Sequence changes at the interface of a minibinder for a plant malectin-like domain

The target is a malectin-like domain-containing protein from Panicoideae, the grass subfamily that includes maize; the chain modelled may be one domain of it. Every structure and every statement about binding below comes from computational prediction, and nothing here was measured.

Target sequence: MQPDPSFVEPVAVLQTAATATGNNTALSYTWQDSRPAYSFMVFLHFADFQSAKLREFDIYFNGNRLGPSDRPYRPLYLESSTVCSSGWYRATDGNYNITLVATAVSELPPMLNAVETYTLLAFDTPTTFPDDFDAIMAIKFEYGVKKNWTGDPCFPTIYAWDGVKCSNTSGNTTRITSLDLSNSNLRGVFSTTFSKLTAL

Starting binder sequence, 85 residues: MSELEKAIRRAAAQAFGVLLAHPGNIVVVLFPVDGRLYALSAVMVPRRRGRRSRRRARVGVYPLEDESDVSRLPRLRGSRGEYEF

Predicted structure:
Amino acid sequence: MQPDPSFVEPVAVLQTAATATGNNTALSYTWQDSRPAYSFMVFLHFADFQSAKLREFDIYFNGNRLGPSDRPYRPLYLESSTVCSSGWYRATDGNYNITLVATAVSELPPMLNAVETYTLLAFDTPTTFPDDFDAIMAIKFEYGVKKNWTGDPCFPTIYAWDGVKCSNTSGNTTRITSLDLSNSNLRGVFSTTFSKLTAL
Amino acid sequence: MSELEKAIRRAAAQAFGVLLAHPGNIVVVLFPVDGRLYALSAVMVPRRRGRRSRRRARVGVYPLEDESDVSRLPRLRGSRGEYEF
């Protein structure tokens, strides 16, 4: 399944092509994300600026071949092209690797002009219960809380908000069950906003 | 605030948590509102004024007809904006 020009990315984070490794026969791009609910697609962009020497290589995403199924990939001369993963992929061990391996007949090392990595949070991604989210955001605004309260109060769990405890015991929905604002200006007096956190 | 606007804020918050860990990624969050399916995409914007700038993300919101549309997000029409942490 070759990439379709209809996947032209209007907003993207692009990376400079990495240097090949292992005597210039392989090039790797890796990342780690152990979150089990996240899936990834990758878009690999190529453009060769020479045509005098053969450049060809095989492309792998966690060992899965991308690009032509029965022949090595050859970047186009003075024309950009894109190879993408066939769909959203989730690695069980959280390690992701894109590897380009030059064929034995290749005169030049593998190349990669840019990588775009998309992270998907699908419907099975755990979420903070909407009413709890709305309530704690109102508390943040009302009291001007400045701690590490950015993003979602419960997710990802490594960035859960300081002073906030969440229970993820049922379904895809997590409740806010504890709120400790001892490092904030909140003291014993509760506004009606606090009553909206009904799982405390 | 409309139900859609509330859902967008919640989806953006989810995306920002991931972007803090992986600022080079493009993050996509699927979410329903009133039986309709949406995707939010977010990408970290480089700091605009040196190292003290607050982190910002460029956000796009795209109505979807079904889950398979998420593979076509770069070409989908939708609204765009910026959101600060």

In the starting model, binder helix 1 and the first binder strand supplied most of the interface. Near the start of the helix, binder R10 formed a salt bridge with target D134 and lay against target P130 and F133. Further along, A13 met target F133, G151 and D152, and V18 met target Y38 and L121. Binder strand 1 ran beside a target strand, with I26, V28 and L30 sharing backbone hydrogen bonds with target T117, T119 and L121. Binder P32 and L37 covered target F123, and V70 on helix 2 rested on target W88. Each step below was made on the best design so far, called the reference.

Step 1. The changes were A13V, P32R and R72Q. On the reference, A13 in helix 1 touched target F133, G151 and D152, P32 in strand 1 touched target F123, and R72 in helix 2 had no steady target contact. Predicted affinity fell sharply, and the reference stood. V13 kept F133 and reached target M137 but lost G151 and D152, while R32 stayed on F123 and the whole pose shifted. The extra bulk of valine may have fitted poorly beside G151, though the three changes were not separated.

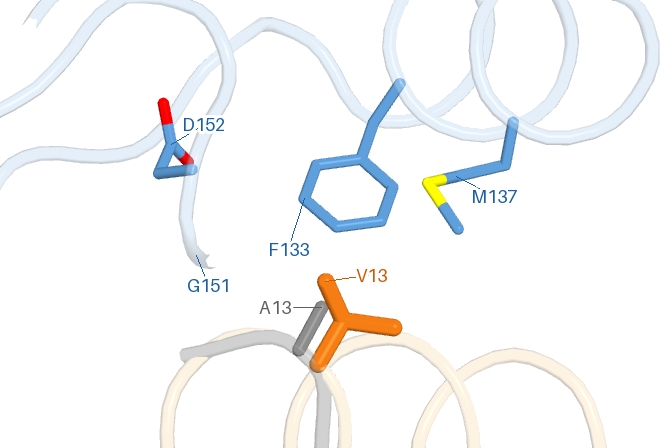
Close-up of A13V, with the old side chain gray, the new one orange and the target residues, F133, M137, G151 and D152, blue. Throughout, dashed lines are the polar contacts of just the one model drawn; the text counts only contacts that most of the models share.

Step 2. The single change was F31Y, in binder strand 1, where F31 made only marginal contact with target F123. The modelled interaction got weaker, and the change was not kept. Y31 had no steady target contact, and two neighbours, L30 and L37, also lost their hold on F123, as A13 did on D152. The added hydroxyl probably made this side chain too polar for a position beside a phenylalanine.

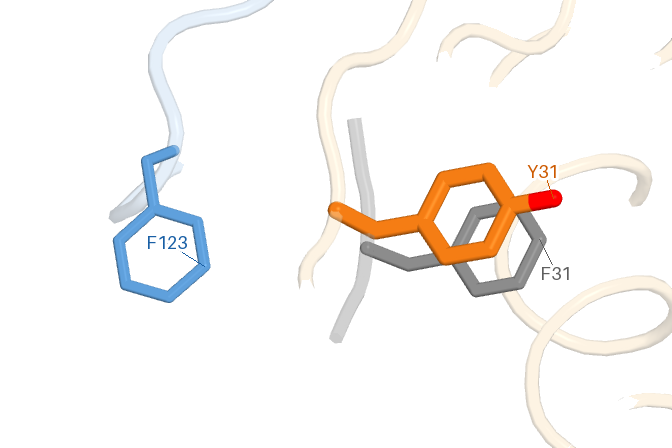
Close-up of F31Y beside target F123.

Step 3. R10N, L30I and V70A were made together. R10 held the salt bridge to target D134 and covered P130 and F133; L30 touched target L120, A122 and F123 and shared backbone hydrogen bonds with L121; V70 lay on target W88. The set is expected to reduce affinity greatly, so the reference was unchanged. The complex could not be modelled with confidence, which leaves no new contacts to read. Asparagine carries no charge to pair with D134, a likely contributor, but the blame cannot be divided.

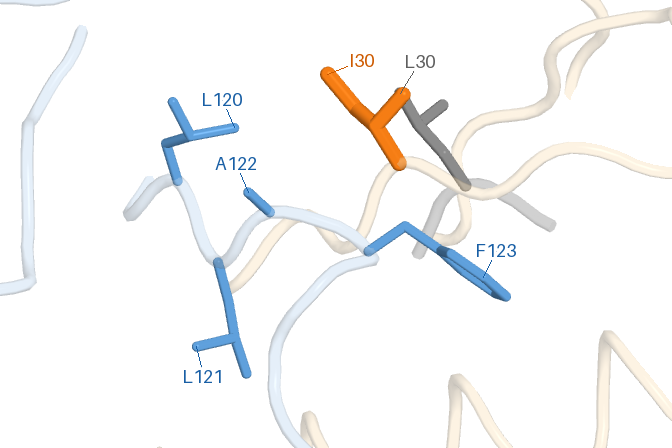
Close-up of L30I with target L120, L121, A122 and F123.

Step 4. The changes were R10L, L30R and S71H. The first two replaced the same R10 and L30 contacts described in step 3; S71, on helix 2, only grazed target M41 and W88. The predicted effect was strongly negative, and none of the three was carried forward. Again the model gave no reliable placement of the binder. Leucine at 10 could not replace the charge facing D134, which may account for part of the loss.

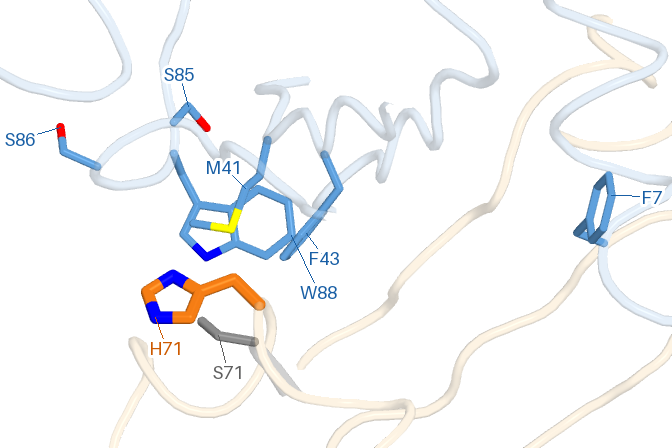
Close-up of S71H with target F7, M41, F43, S85, S86 and W88.

Step 5. R10M was paired with S71N. R10 was still the partner of target D134 and the cover for P130 and F133, and S71 still had only slight contact with M41 and W88. A large drop in affinity is expected, and the reference remained as it was. No trustworthy pose emerged. Methionine is long but uncharged, so the lost salt bridge is the likelier cause, although S71N was not tested apart from it.

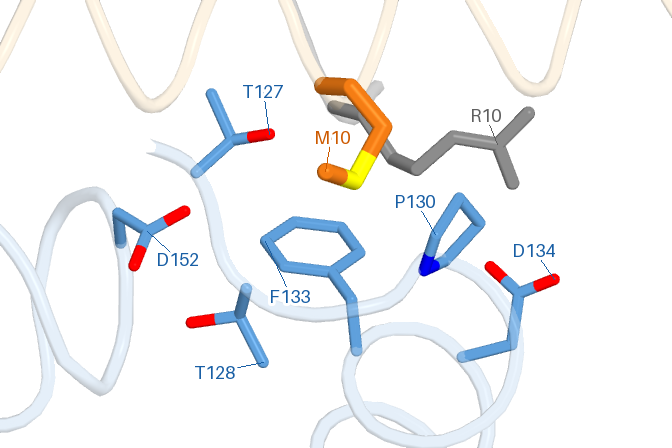
Close-up of R10M with target T127, T128, P130, F133, D134 and D152.

Step 6. The changes were H22Q and V28L. H22, in the loop after helix 1, rested on target D33 and hydrogen-bonded to it; V28, in strand 1, touched target L120 and shared backbone hydrogen bonds with T119 and L121. Predicted affinity rose, and both changes entered the reference. Q22 made only light contact with D33, R35 and T119. L28 kept the backbone bonds and exchanged L120 for W88 and Y118. The contacts show a trade more than a clear gain, so they do not reveal which change helped.

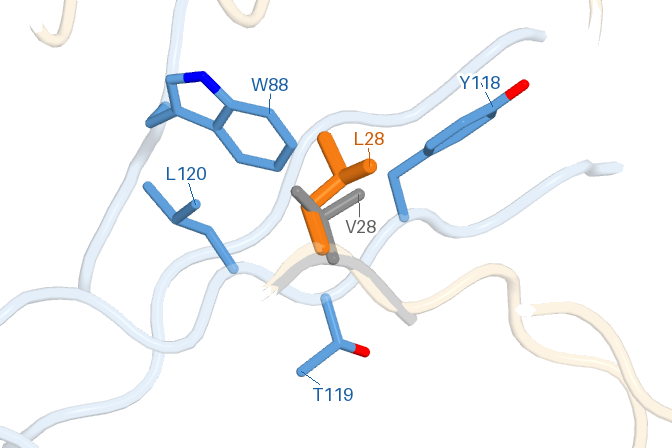
Close-up of V28L with target W88, Y118, T119 and L120.

Step 7. The single change was A21E, near the end of helix 1, where A21 had slight contact with target Y159. The modelled interaction got stronger, and E21 joined the reference. The new side chain formed a salt bridge with target R35 and lay against P156 and Y159, while Q22 gained a hydrogen bond to D33. With nothing else altered, the likely reason is direct: a negative charge was placed within reach of a positive one.

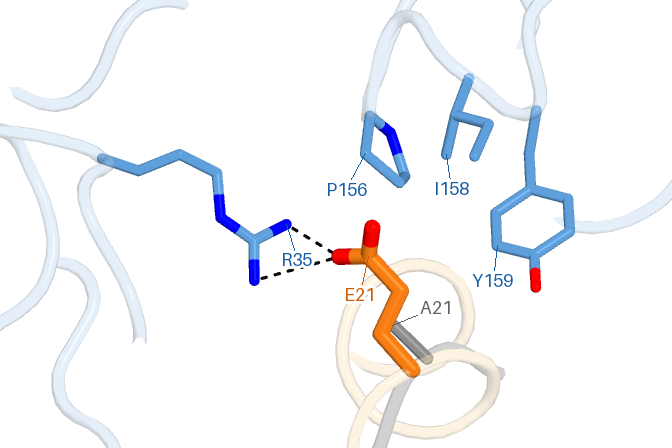
Close-up of A21E with target R35, P156, I158 and Y159.

Step 8. A13I, L28V and L30V were made together. A13 touched target F133, G151 and D152; L28 lay on W88 and Y118; L30 covered L120, A122 and F123, and both strand residues shared backbone hydrogen bonds with the target. Predicted affinity fell by a wide margin, leaving the reference in place. The pose moved, V30 kept only F123, and F16 and V18 lost contacts on G151, T119 and L121. I13 gained M137 and a backbone bond with G151, but its bulk may have helped displace the helix; the set does not prove it.

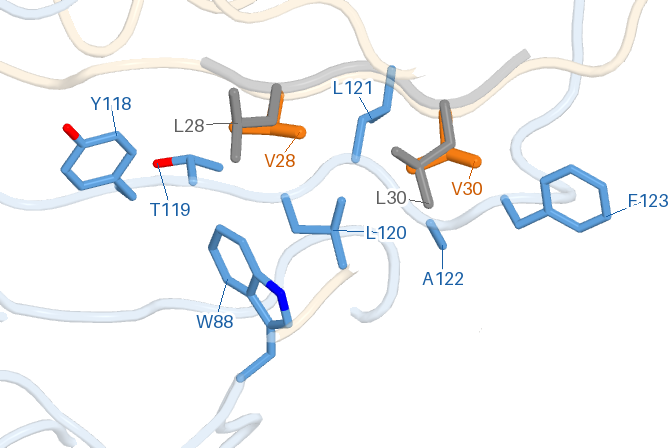
Close-up of L28V and L30V with target W88, Y118, T119, L120, L121, A122 and F123.

Step 9. The changes were Q22L and I26M. Q22 hydrogen-bonded to target D33 and T119; I26, in strand 1, touched E116 and Y118 and shared backbone hydrogen bonds with T117 and T119. The pair is expected to reduce affinity severely, and neither was retained. L22 made only loose contact with D33, R35 and T119. M26 kept the backbone bonds but exchanged E116 for P10. Leucine's side chain cannot hydrogen-bond to D33, a probable part of the cost, with I26M's share unresolved.

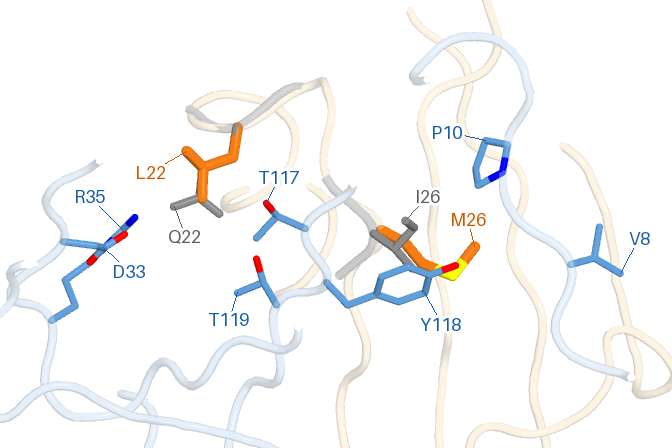
Close-up of I26M and Q22L with target V8, P10, D33, R35, T117, Y118 and T119.

Step 10. R10A was combined with A13V. R10 supplied the salt bridge to target D134 and contact with P130 and F133, and A13 sat close by on F133, G151 and D152. The predicted effect was negative and large, so the reference was not altered. The binder could not be placed confidently. Alanine removes both the charge and most of the side chain at 10, which probably mattered, but A13V changed at the same time.

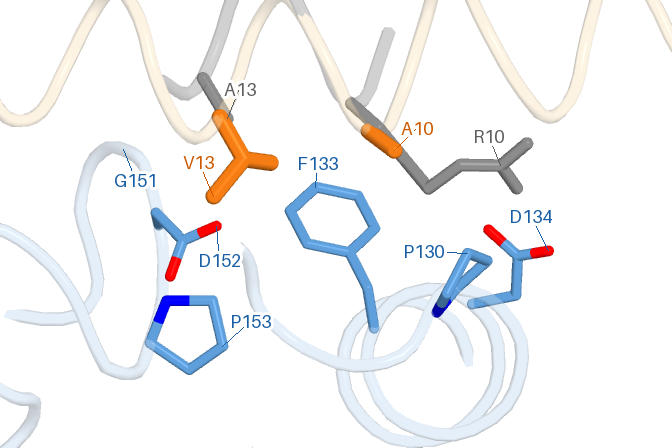
Close-up of R10A and A13V, the variant laid onto the earlier design's pose, with target P130, F133, D134, G151, D152 and P153.

Step 11. The single change was I26L. I26 touched target E116 and Y118 and shared backbone hydrogen bonds with T117 and T119. The modelled interaction became much weaker, and isoleucine stayed in the reference. L26 kept Y118 and the backbone bonds but lost E116; the pose shifted, and F16, L28 and L30 lost contacts with G151, Y118 and A122 respectively. The two side chains are equal in size and both greasy, so side-chain shape appears to matter here.

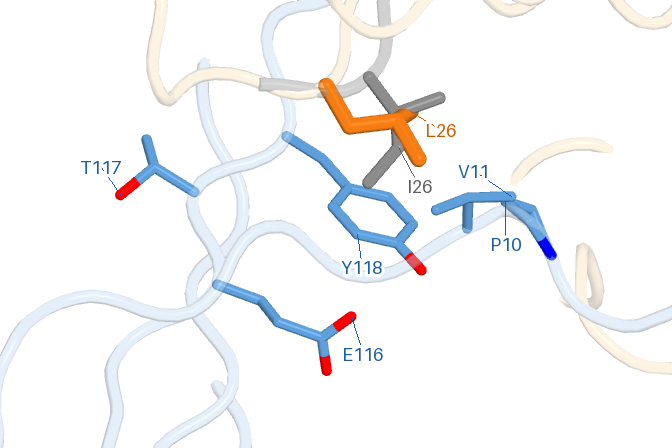
Close-up of I26L with target P10, V11, E116, T117 and Y118.

Step 12. L30Q was tested alone. L30 covered target L120, A122 and F123 and shared backbone hydrogen bonds with L121. Predicted affinity was essentially unchanged, and the reference kept its leucine. Q30 touched only F123, and the pose shifted. The listed contacts suggest a loss that the prediction did not show, so they do not explain this result.

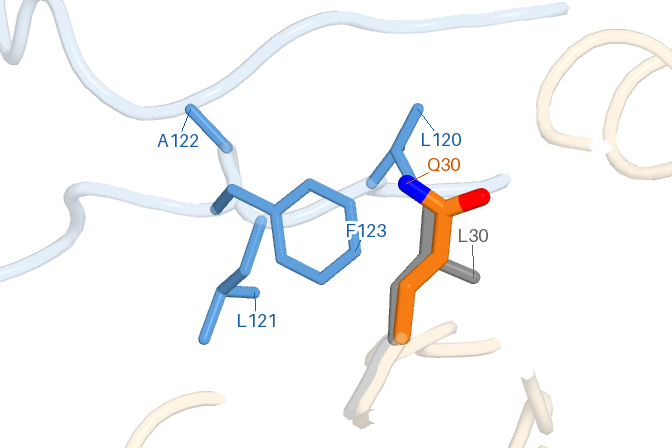
Close-up of L30Q with target L120, L121, A122 and F123.

Step 13. The changes were Q14H, E21V and G24N. Q14, in helix 1, touched target L121; E21 held the salt bridge to R35 and lay on P156 and Y159; G24, in the loop, only skimmed target V11 and A12. A steep fall in affinity is predicted, and the reference was retained. No dependable pose was obtained. Valine cannot pair with the charge on R35, a plausible contributor among three untested parts.

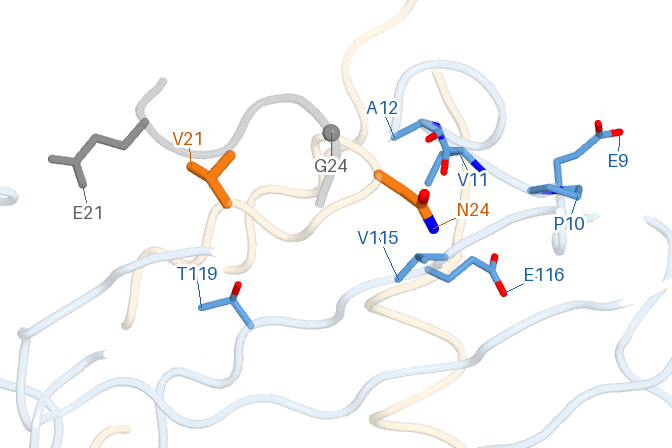
Close-up of E21V and G24N, the variant laid onto the earlier design's pose, with target E9, P10, V11, A12, V115, E116 and T119.

Step 14. L28I was made with R77K. L28 lay on target W88 and Y118 and shared backbone hydrogen bonds with T119 and L121; R77, in a loop, had no steady target contact. The predicted effect was neutral, and neither change was adopted. I28 held all of those contacts and added L120, while L30 lost its backbone bonds with L121; K77 touched nothing steadily. Isoleucine and leucine are similar in size and greasiness, which fits the level result.

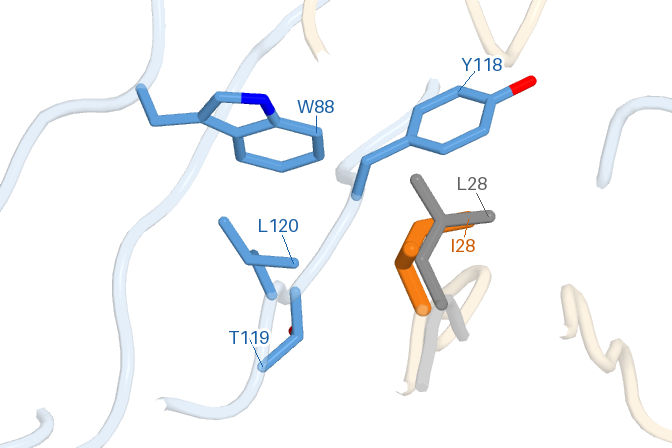
Close-up of L28I with target W88, Y118, T119 and L120.

Step 15. The change was F85T, at the binder's last residue, where F85 had only faint contact with target T150 and G151. Affinity is expected to stay about the same, and the reference was left alone. T85 had no steady target contact. The pose shifted, with A13 gaining a backbone bond with D152 and L20 a bond from its backbone to Y159. Phenylalanine had contributed little here, so there was probably little to lose.

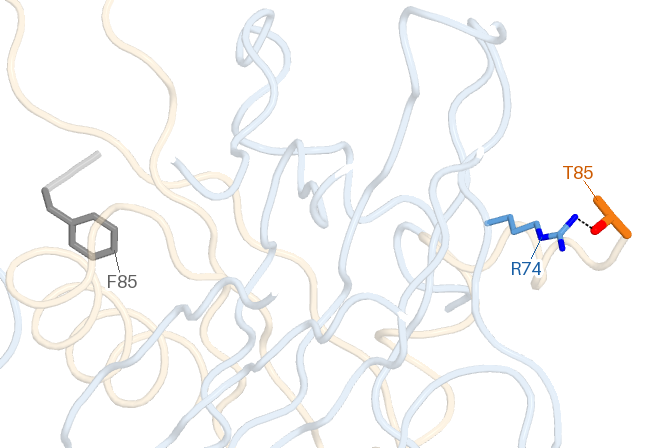
Close-up of F85T, the old binder laid onto the new pose, with target R74.

Step 16. Q14V and L30Y were made together. Q14 touched target L121, and L30 covered L120, A122 and F123 and shared backbone hydrogen bonds with L121. The modelled interaction neither strengthened nor weakened appreciably, and the reference did not move. V14 met T127, D152 and F155. Y30 kept L120 and F123, and its side chain hydrogen-bonded to the backbone of F123. Tyrosine's mix of aromatic and polar character may have offset what leucine had provided.

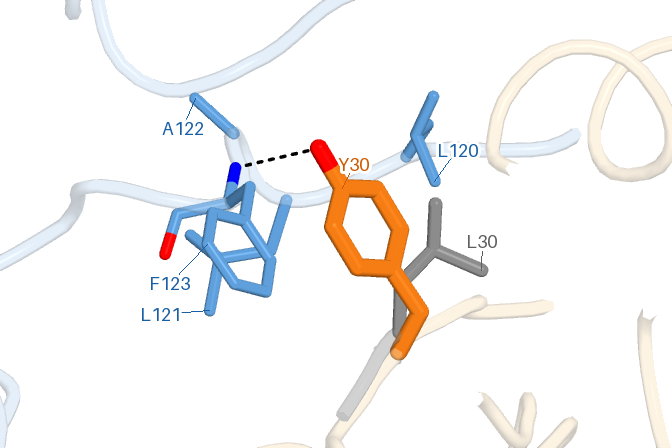
Close-up of L30Y with target L120, L121, A122 and F123.

Step 17. The changes were L28V, M44Q and L73V. L28 lay on target W88 and Y118 and shared backbone hydrogen bonds with T119 and L121; M44, in strand 2, and L73, in helix 2, had no steady target contact. The set is expected to enhance affinity, and all three changes passed into the reference. V28 kept the backbone bonds and W88, exchanging Y118 for L120. Q44 and V73 still touched nothing steadily, while A13 gained a backbone bond with D152. The contacts do not show which change was responsible.

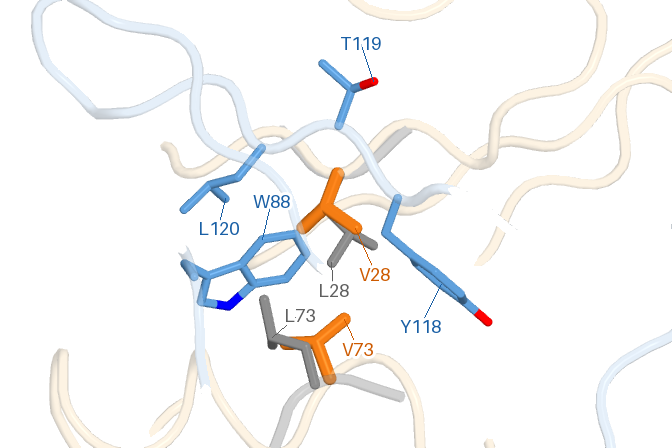
Close-up of L28V and L73V with target W88, Y118, T119 and L120.

Step 18. The single change was V28H. V28 lay on target W88 and L120 and shared backbone hydrogen bonds with T119 and L121. Predicted affinity fell, and valine was kept. H28 retained the backbone bonds but touched Y118 in place of W88 and L120, and A13 lost its backbone bond with D152. Histidine is more polar than valine and probably suits the greasy L120 less well.

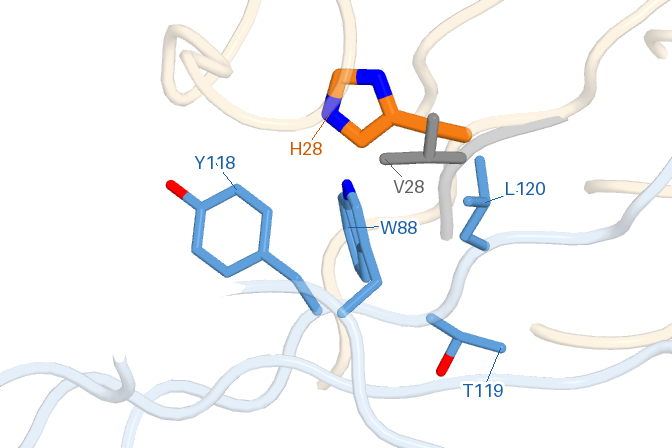
Close-up of V28H with target W88, Y118, T119 and L120.

The best design overall was therefore the product of step 17. It differs from the start by A21E, H22Q, M44Q and L73V, since position 28 returned to valine, and its predicted affinity is far higher than that of the start.

Final binder sequence: MSELEKAIRRAAAQAFGVLLEQPGNIVVVLFPVDGRLYALSAVQVPRRRGRRSRRRARVGVYPLEDESDVSRVPRLRGSRGEYEF

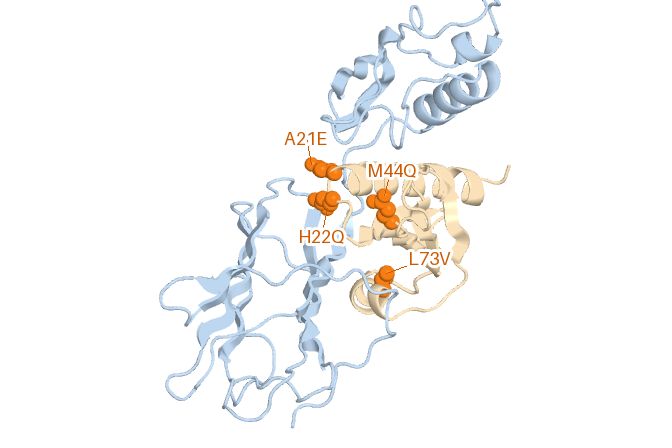
The whole final complex, with the target pale blue, the binder pale orange and the side chains that differ from the start shown as orange spheres.

The predictions favor a binder that meets this target with a charged helix and a greasy strand. At position 10 they favor arginine, facing target D134 beside P130 and F133; all four uncharged replacements came in sets that fell sharply, though never alone. At 21 they favor glutamate, paired with target R35, the clearest single gain. Position 22 seems to want a polar side chain near D33 and T119, and glutamine served there, but its changes were always paired. Position 13 is probably best left as small alanine, because valine and isoleucine appeared only in losing sets.

Along the strand, isoleucine at 26 looks hard to replace, since even leucine alone cost a great deal. Position 28 accepts valine, leucine or isoleucine against W88, Y118 and L120, while histidine is best avoided. Phenylalanine is preferred over tyrosine at 31. Position 30 is more forgiving: glutamine alone, and tyrosine beside Q14V, left the prediction level, so the losing sets containing isoleucine, valine or arginine there do not settle its needs. Position 85 tolerated threonine. Finally, M44Q and L73V came with a gain without touching the target, a reminder that contacts alone do not account for every predicted improvement.